Researcher: The target is a toxin from Bacteroidota, with this sequence: MAKVILRQEAIDDLNDIWDYTFEKWSEKQADRYYLTLKFACMQIGENPELGKQYDGINSNLLGLRTGKHIIFYQQIAEDEIEIIRILHERMDLKNRIDE

The starting minibinder is: QNEKLREVKKLVEKGSKEDMDKAMDVMASMTFEDLFEIAKNPEAKKELLKEYFKALKKLGRKPY

Modelled complex:
Amino acid sequence: MAKVILRQEAIDDLNDIWDYTFEKWSEKQADRYYLTLKFACMQIGENPELGKQYDGINSNLLGLRTGKHIIFYQQIAEDEIEIIRILHERMDLKNRIDE
Amino acid sequence: QNEKLREVKKLVEKGSKEDMDKAMDVMASMTFEDLFEIAKNPEAKKELLKEYFKALKKLGRKPY
Repeated sequence: MAKVILRQEAIDDLNDIWDYTFEKWSEKQADRYYLTLKFACMQIGENPELGKQYDGINSNLLGLRTGKHIIFYQQIAEDEIEIIRILHERMDLKNRIDE
Repeated sequence: QNEKLREVKKLVEKGSKEDMDKAMDVMASMTFEDLFEIAKNPEAKKELLKEYFKALKKLGRKPY
């Protein structure tokens, strides 16, 4: 069981996703999609092997696809996972992560 | 141990679609602080995920 911490950019990504989902659908849909993403972050802490490798972006970068988004994370210590970004699957992932 | 988790468990135990809808709203109100505090206890984390999937199933939604 790894401790999961969110980088500030990932927190900002989650808030942007909530805003977008609210505009597109509804507050209830936004809340529930946000919950789905939060639970996925918790599940990554339970099993960091859930994601696939995105070595072409950064070494040791893992990504777990959840809904329309990919949760990017890295192991930063023996018992610590950092959530780096949460990006829409259609984004230019390399450029957004390296920002 | 977490008050929001206790409320979720009560609602899921009642089991109606309305109760499950309320349980989802309580879970949606959880901050990451709430979630990671629950996760310090592996059994509490497992229970939370179990309640979440029960509510999704009753409401006719699949996990993403």

Modeller: All structures and binding effects here are computed estimates that only experiments could confirm.

Researcher: The first mutant has binder L35→A and R61→K. L35, in helix 3, rests on target K38 and F39; loop residue R61 grazes target Q29.

Modeller: It underperforms the start in silico, with no reliable binding pose. Alanine probably leaves a hydrophobic gap, though the mutations aren't separated.

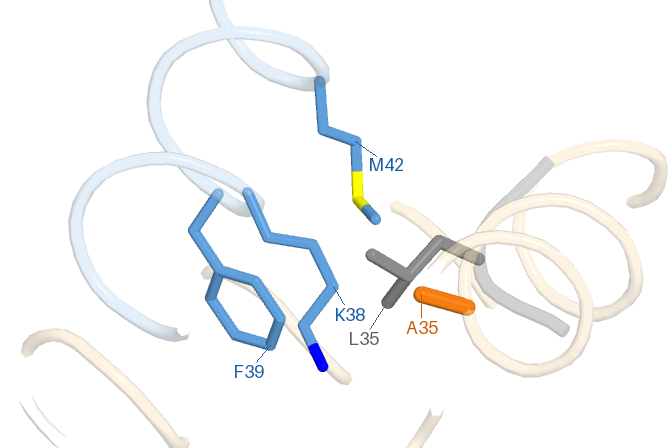
Binder L35→A beside target K38, F39 and M42, with the old side chain gray, the new one orange and target residues blue. Dashes in these pictures mark polar contacts in a single prediction; some don't hold up in repeat predictions, and the text doesn't count them.

Researcher: What about D21→Q and L49→K? In helix 2, D21 forms salt bridges with target K28 and R32; in helix 4, L49 touches target F39, M42 and Q43.

Modeller: A predicted loss against the start, again without a dependable pose. Removing an acid and putting charge on a greasy patch could each hurt.

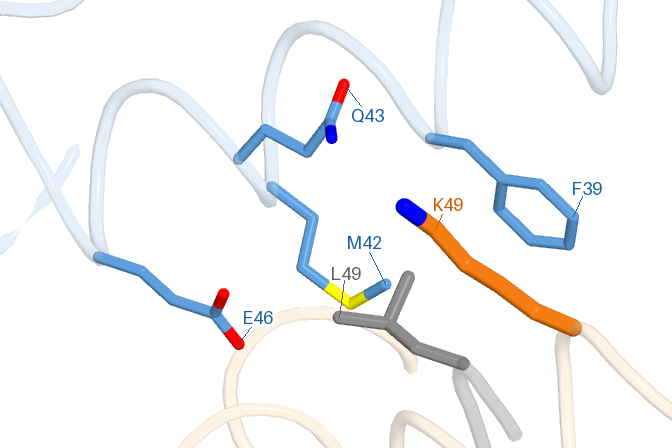
Binder L49→K near target F39, M42, Q43 and E46.

Researcher: And K45→A with R61→E? K45, in helix 4, lies against target M42 and E46, while R61 skims target Q29.

Modeller: Predicted affinity is higher, making this the running best. A45 still touches target M42, and E61 pairs with target K28 and R32, although binder D25 loses its bridge to that arginine. An acid plausibly suits this basic patch better.

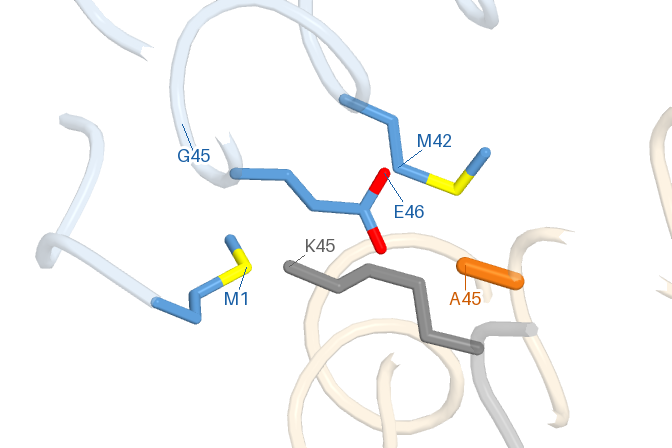
Binder K45→A near target M1, M42, G45 and E46.

Researcher: Building on that, D25→N and F36→L? D25, in helix 2, now only brushes target R32. F36, in helix 3, covers target M1, V4, L6 and M42.

Modeller: A large predicted loss. N25 makes no lasting contact, and L36 hardly reaches target V4. Leucine seems too small to span that hydrophobic surface.

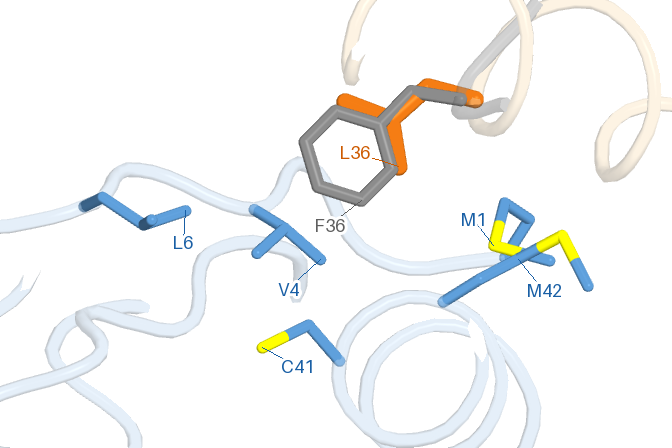
Binder F36→L near target M1, V4, L6, C41 and M42.

Researcher: How about L35→V and A39→V, both in helix 3? L35 touches target K38, F39 and M42; A39 touches target M1, M42 and E46.

Modeller: Predicted affinity is much lower. V35 keeps only target M42, and V39 loses target E46. Valine has less reach than leucine and favors helices less than either original residue, which may explain it.

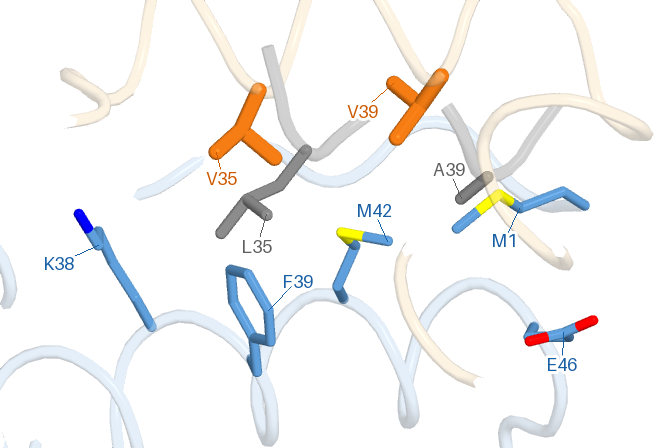
Binder L35→V and A39→V near target M1, K38, F39, M42 and E46.

Researcher: Suppose we take F32→H and A39→F. F32, in helix 3, nestles among target L6, L14, K38 and C41, with A39 by target M1, M42 and E46.

Modeller: This underperforms the running best in silico. H32 leaves that pocket for target V4 and M42, hydrogen-bonding to the V4 backbone, while F39 in the binder reaches target M1 and M42. Histidine is probably too polar for the pocket.

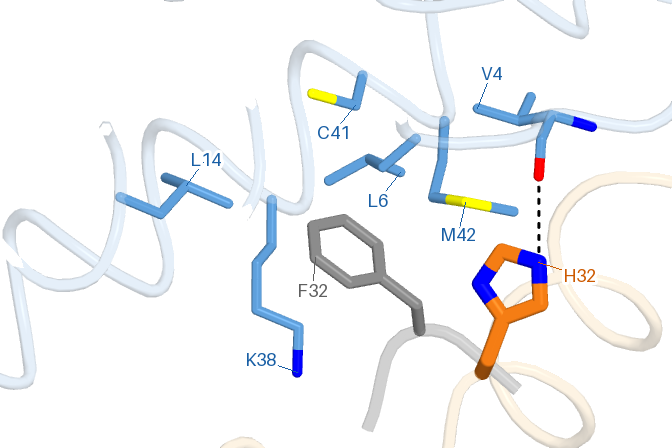
Binder F32→H near target V4, L6, L14, K38, C41 and M42.

Researcher: What of F32→W in that pocket, with Y52→L? Y52, in helix 4, lies on target L35 and F39 and hydrogen-bonds to target T36.

Modeller: The pair is predicted to diminish binding. W32 keeps the same partners, while L52 retains only target F39. The larger ring may fit less comfortably, but the contacts don't settle the cause.

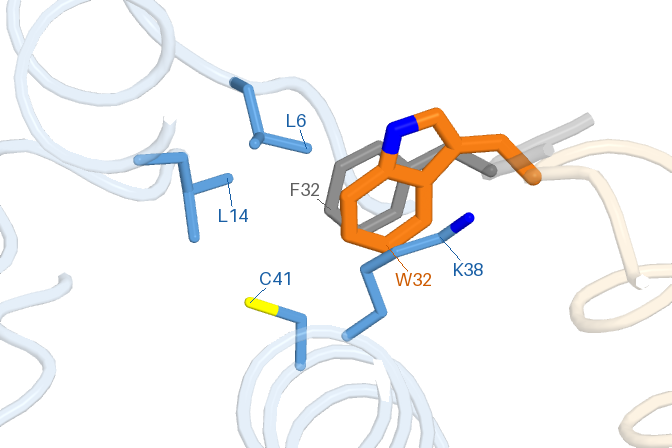
Binder F32→W among target L6, L14, K38 and C41.

Researcher: Next, M24→S and Y64→M. M24, in helix 2, leans on target R32; the terminal Y64 touches target Y33 and G67.

Modeller: The predicted loss is large, and no convincing pose emerges. Serine offers little packing surface and methionine lacks a flat ring, so either could contribute.

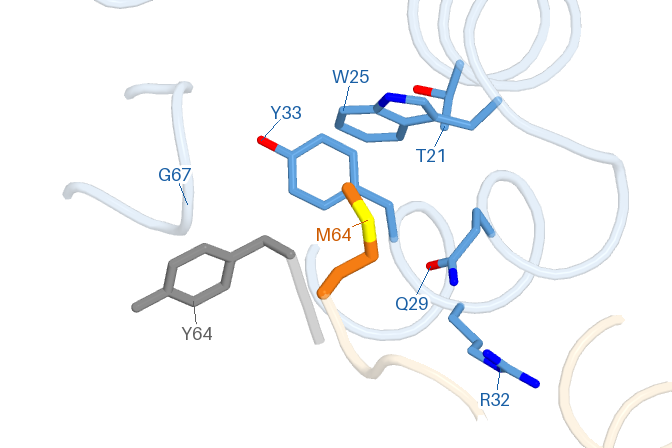
Binder Y64→M near target T21, W25, Q29, R32, Y33 and G67.

Researcher: And A28→E with L35→W? A28, in helix 2, lightly touches target D31, L35 and K38. Binder L35 sits on target K38, F39 and M42.

Modeller: Predicted affinity is lower, and the pose shifts. E28 bridges to target K28 and R32 but lies near the like-charged target D31. W35 leaves target F39 and reaches target L6 and C41, suggesting its bulk displaces the binder.

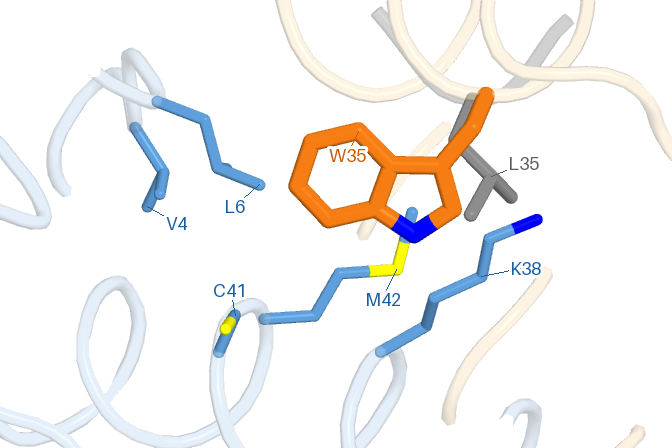
Binder L35→W near target V4, L6, K38, C41 and M42, with the two binders superimposed.

Researcher: What happens with F32→A and L35→H? These helix 3 neighbors fill the target's L6/L14 pocket and cover its F39 patch, respectively.

Modeller: They are predicted to diminish binding sharply, leaving no trustworthy pose. Emptying the pocket while adding polarity nearby likely undermines the hydrophobic core of the interface.

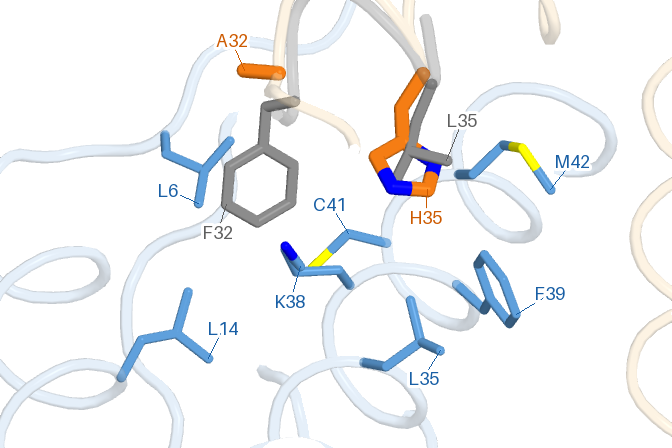
Binder F32→A and L35→H, superimposed near target L6, L14, L35, K38, F39, C41 and M42.

Researcher: Then A39→S and Y64→E? A39 meets target M1, M42 and E46, and Y64 meets target Y33 and G67.

Modeller: A predicted loss. S39 just brushes target M42, and E64 finds no stable partner. Both sites appear to prefer nonpolar surface.

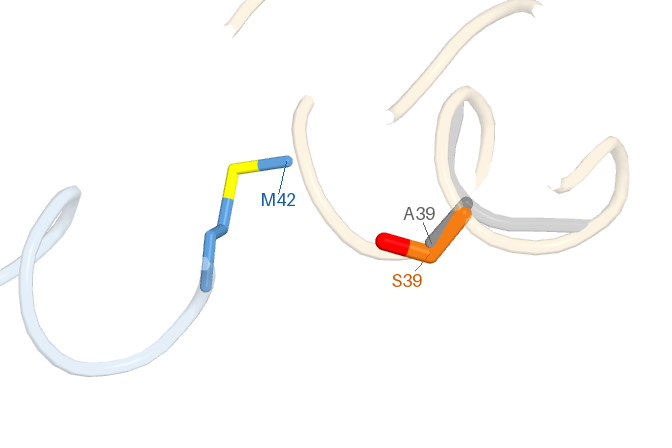
Binder A39→S beside target M42, with the two binders superimposed.

Researcher: How does A28→E fare with Y64→F? A28 skirts target D31, L35 and K38, and Y64 rests by target Y33 and G67.

Modeller: A large predicted gain, so this becomes the running best. E28 bridges to target R32, packs against target D31 and L35, and hydrogen-bonds through its backbone to target K38. F64 stays on target Y33. The bridge and packing may outweigh repulsion from target D31, though neither mutation is tested alone.

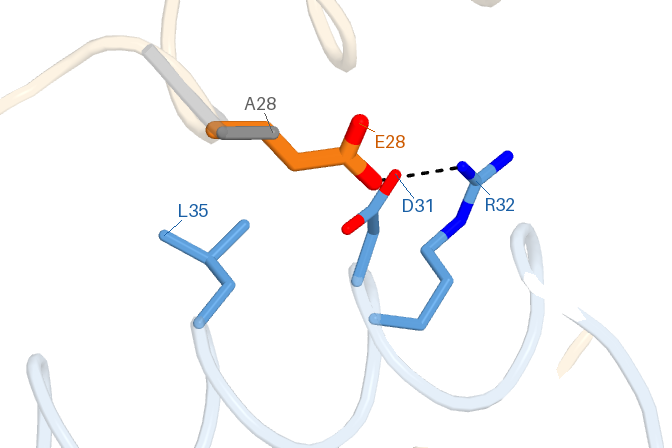
Binder A28→E near target D31, R32 and L35.

Researcher: From there, E28→K and K40→Y? E28 holds that bridge to target R32, and K40, in helix 3, grazes target M1.

Modeller: Predicted affinity is far lower, with no reliable pose. Lysine would turn attraction to target R32 into repulsion, a likely cause, though tyrosine's share is unknown.

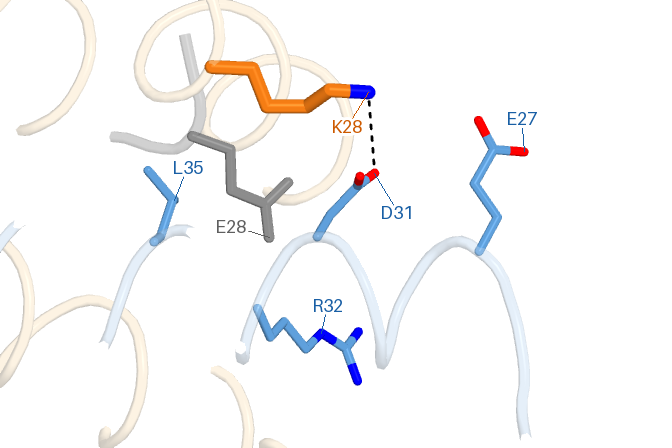
Binder E28→K near target E27, D31, R32 and L35.

Researcher: What about D21→N and Y52→D? D21 pairs with target R32; Y52 contacts target L35, T36 and F39.

Modeller: This underperforms badly in silico, and the pose is uncertain. Asparagine cannot form a salt bridge, and aspartate probably sits poorly beside hydrophobic target residues.

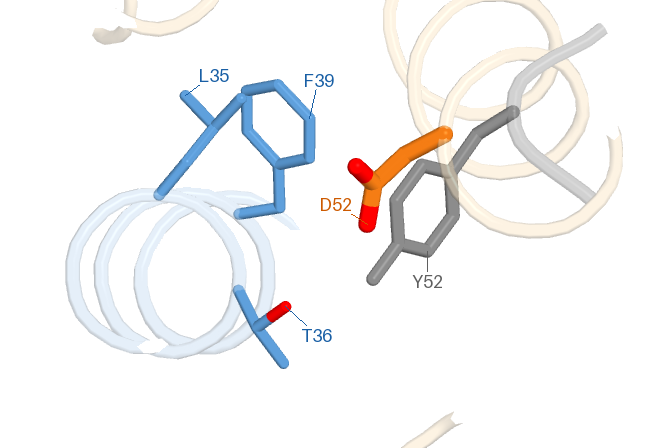
Binder Y52→D near target L35, T36 and F39.

Researcher: And L35→R with F64→I? L35 covers target K38, F39 and M42, while F64 touches target Y33.

Modeller: Another large predicted loss without a credible pose. Arginine would put positive charge on a hydrophobic patch beside target K38, and isoleucine gives up the aromatic ring. Either might be responsible.

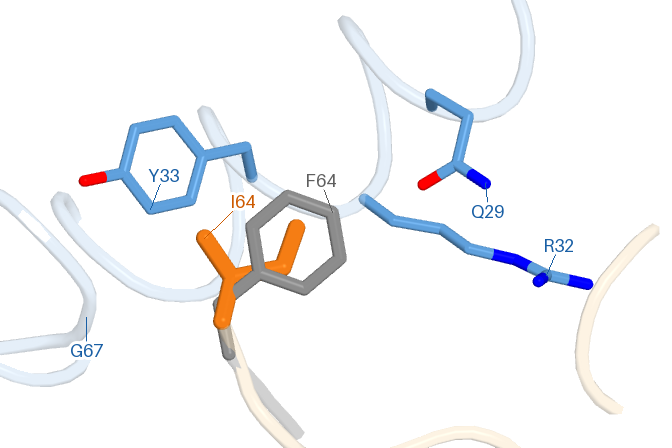
Binder F64→I near target Q29, R32, Y33 and G67.

Researcher: In helix 4, what about A45→W and Y52→I? A45 touches target M42, and Y52 spans target L35, T36 and F39.

Modeller: Predicted affinity is much lower. W45 adds target M1 and F39 and a hydrogen bond to target E46, while I52 keeps only target F39. Binder D21 and M27 lose their grip, so tryptophan may be prying helix 2 away.

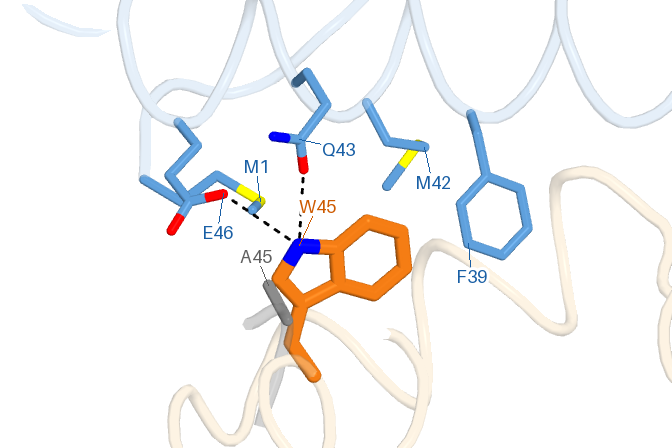
Binder A45→W near target M1, F39, M42, Q43 and E46.

Researcher: Consider E28→Q and A39→Y. E28 bridges to target R32; A39 sits against target M1, M42 and E46.

Modeller: They are predicted to diminish binding greatly. Q28 hydrogen-bonds to target D31 but loses the bridge. Y39 keeps alanine's partners, yet binder F36 slips off target L6. Lost charge and crowding are both plausible causes.

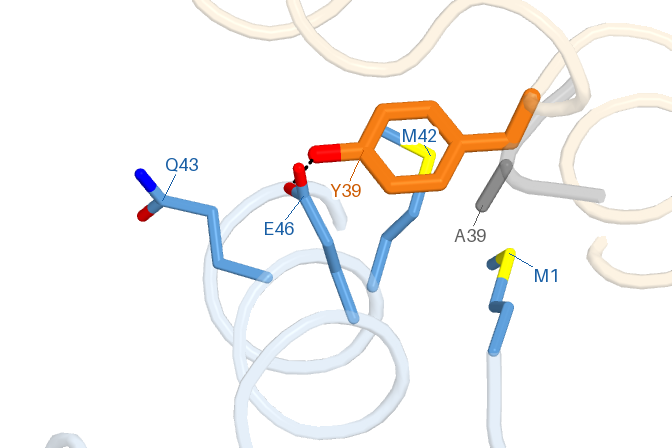
Binder A39→Y near target M1, M42, Q43 and E46.

Researcher: And L49→Y with Y52→S? L49 touches target F39, M42 and Q43; Y52 touches target L35, T36 and F39.

Modeller: This outperforms the running best in silico and replaces it. Y49 keeps leucine's contacts and adds a hydrogen bond to target E46. S52 touches only target F39, while binder F64 now packs against target R32, L35 and T36. Serine may make room for that ring, but the credit can't be divided.

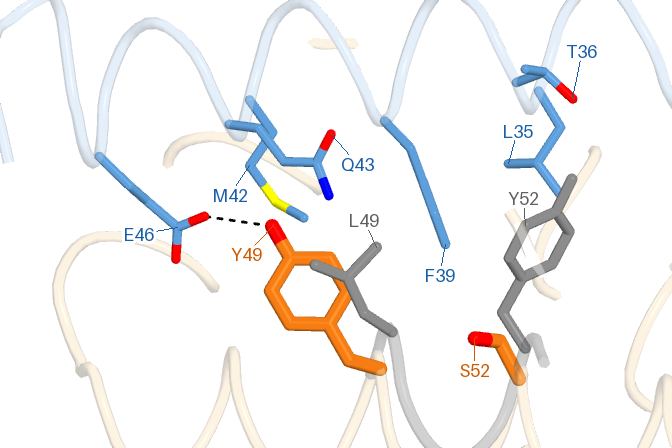
Binder L49→Y and Y52→S near target L35, T36, F39, M42, Q43 and E46.

Researcher: On that background, M24→E and L48→F? M24 leans on target R32, and L48, in helix 4, on target F39 and M42.

Modeller: A large predicted loss, in a different pose. E24 bridges to target R32, and F48 trades target M42 for target L35. The ring may disturb the fit; an added salt bridge is no guarantee of a gain.

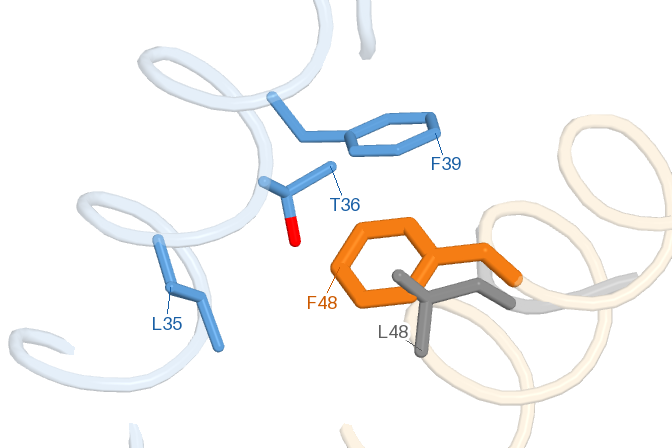
Binder L48→F near target L35, T36 and F39, with the two binders superimposed.

Researcher: Which design is best overall?

Modeller: The one carrying A28→E, K45→A, L49→Y, Y52→S, R61→E and Y64→F. Its modelled interface is confident, and its predicted affinity is far higher than the start's: QNEKLREVKKLVEKGSKEDMDKAMDVMESMTFEDLFEIAKNPEAAKELYKESFKALKKLGEKPF

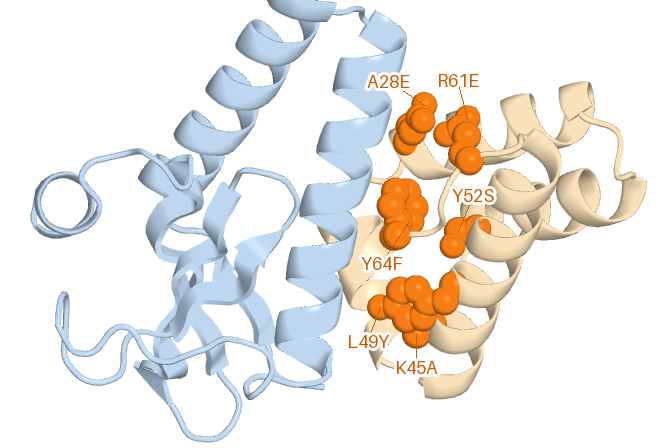
The final complex, with the target pale blue, the binder pale orange and side chains that differ from the start as orange spheres.

Researcher: What does this target want from a binder?

Modeller: The predictions favor a hydrophobic helix 3: binder F32 in the pocket of target L6, L14, K38 and C41, L35 on target F39 and M42, F36 over target V4 and L6, and a small A39. In helix 4 they favor a small residue at 45, leucine at 48, and Y49, reaching target E46, paired with S52. Acids at binder 21, 28 and 61 complement target K28 and R32, and an aromatic residue suits position 64.

Since mutations come in pairs, individual preferences remain inferences. Still, the predictions argue against resizing or adding polarity to binder 32, 35 and 36, adding bulk at 39, 45 or 48, removing those acids, or placing charge against target F39.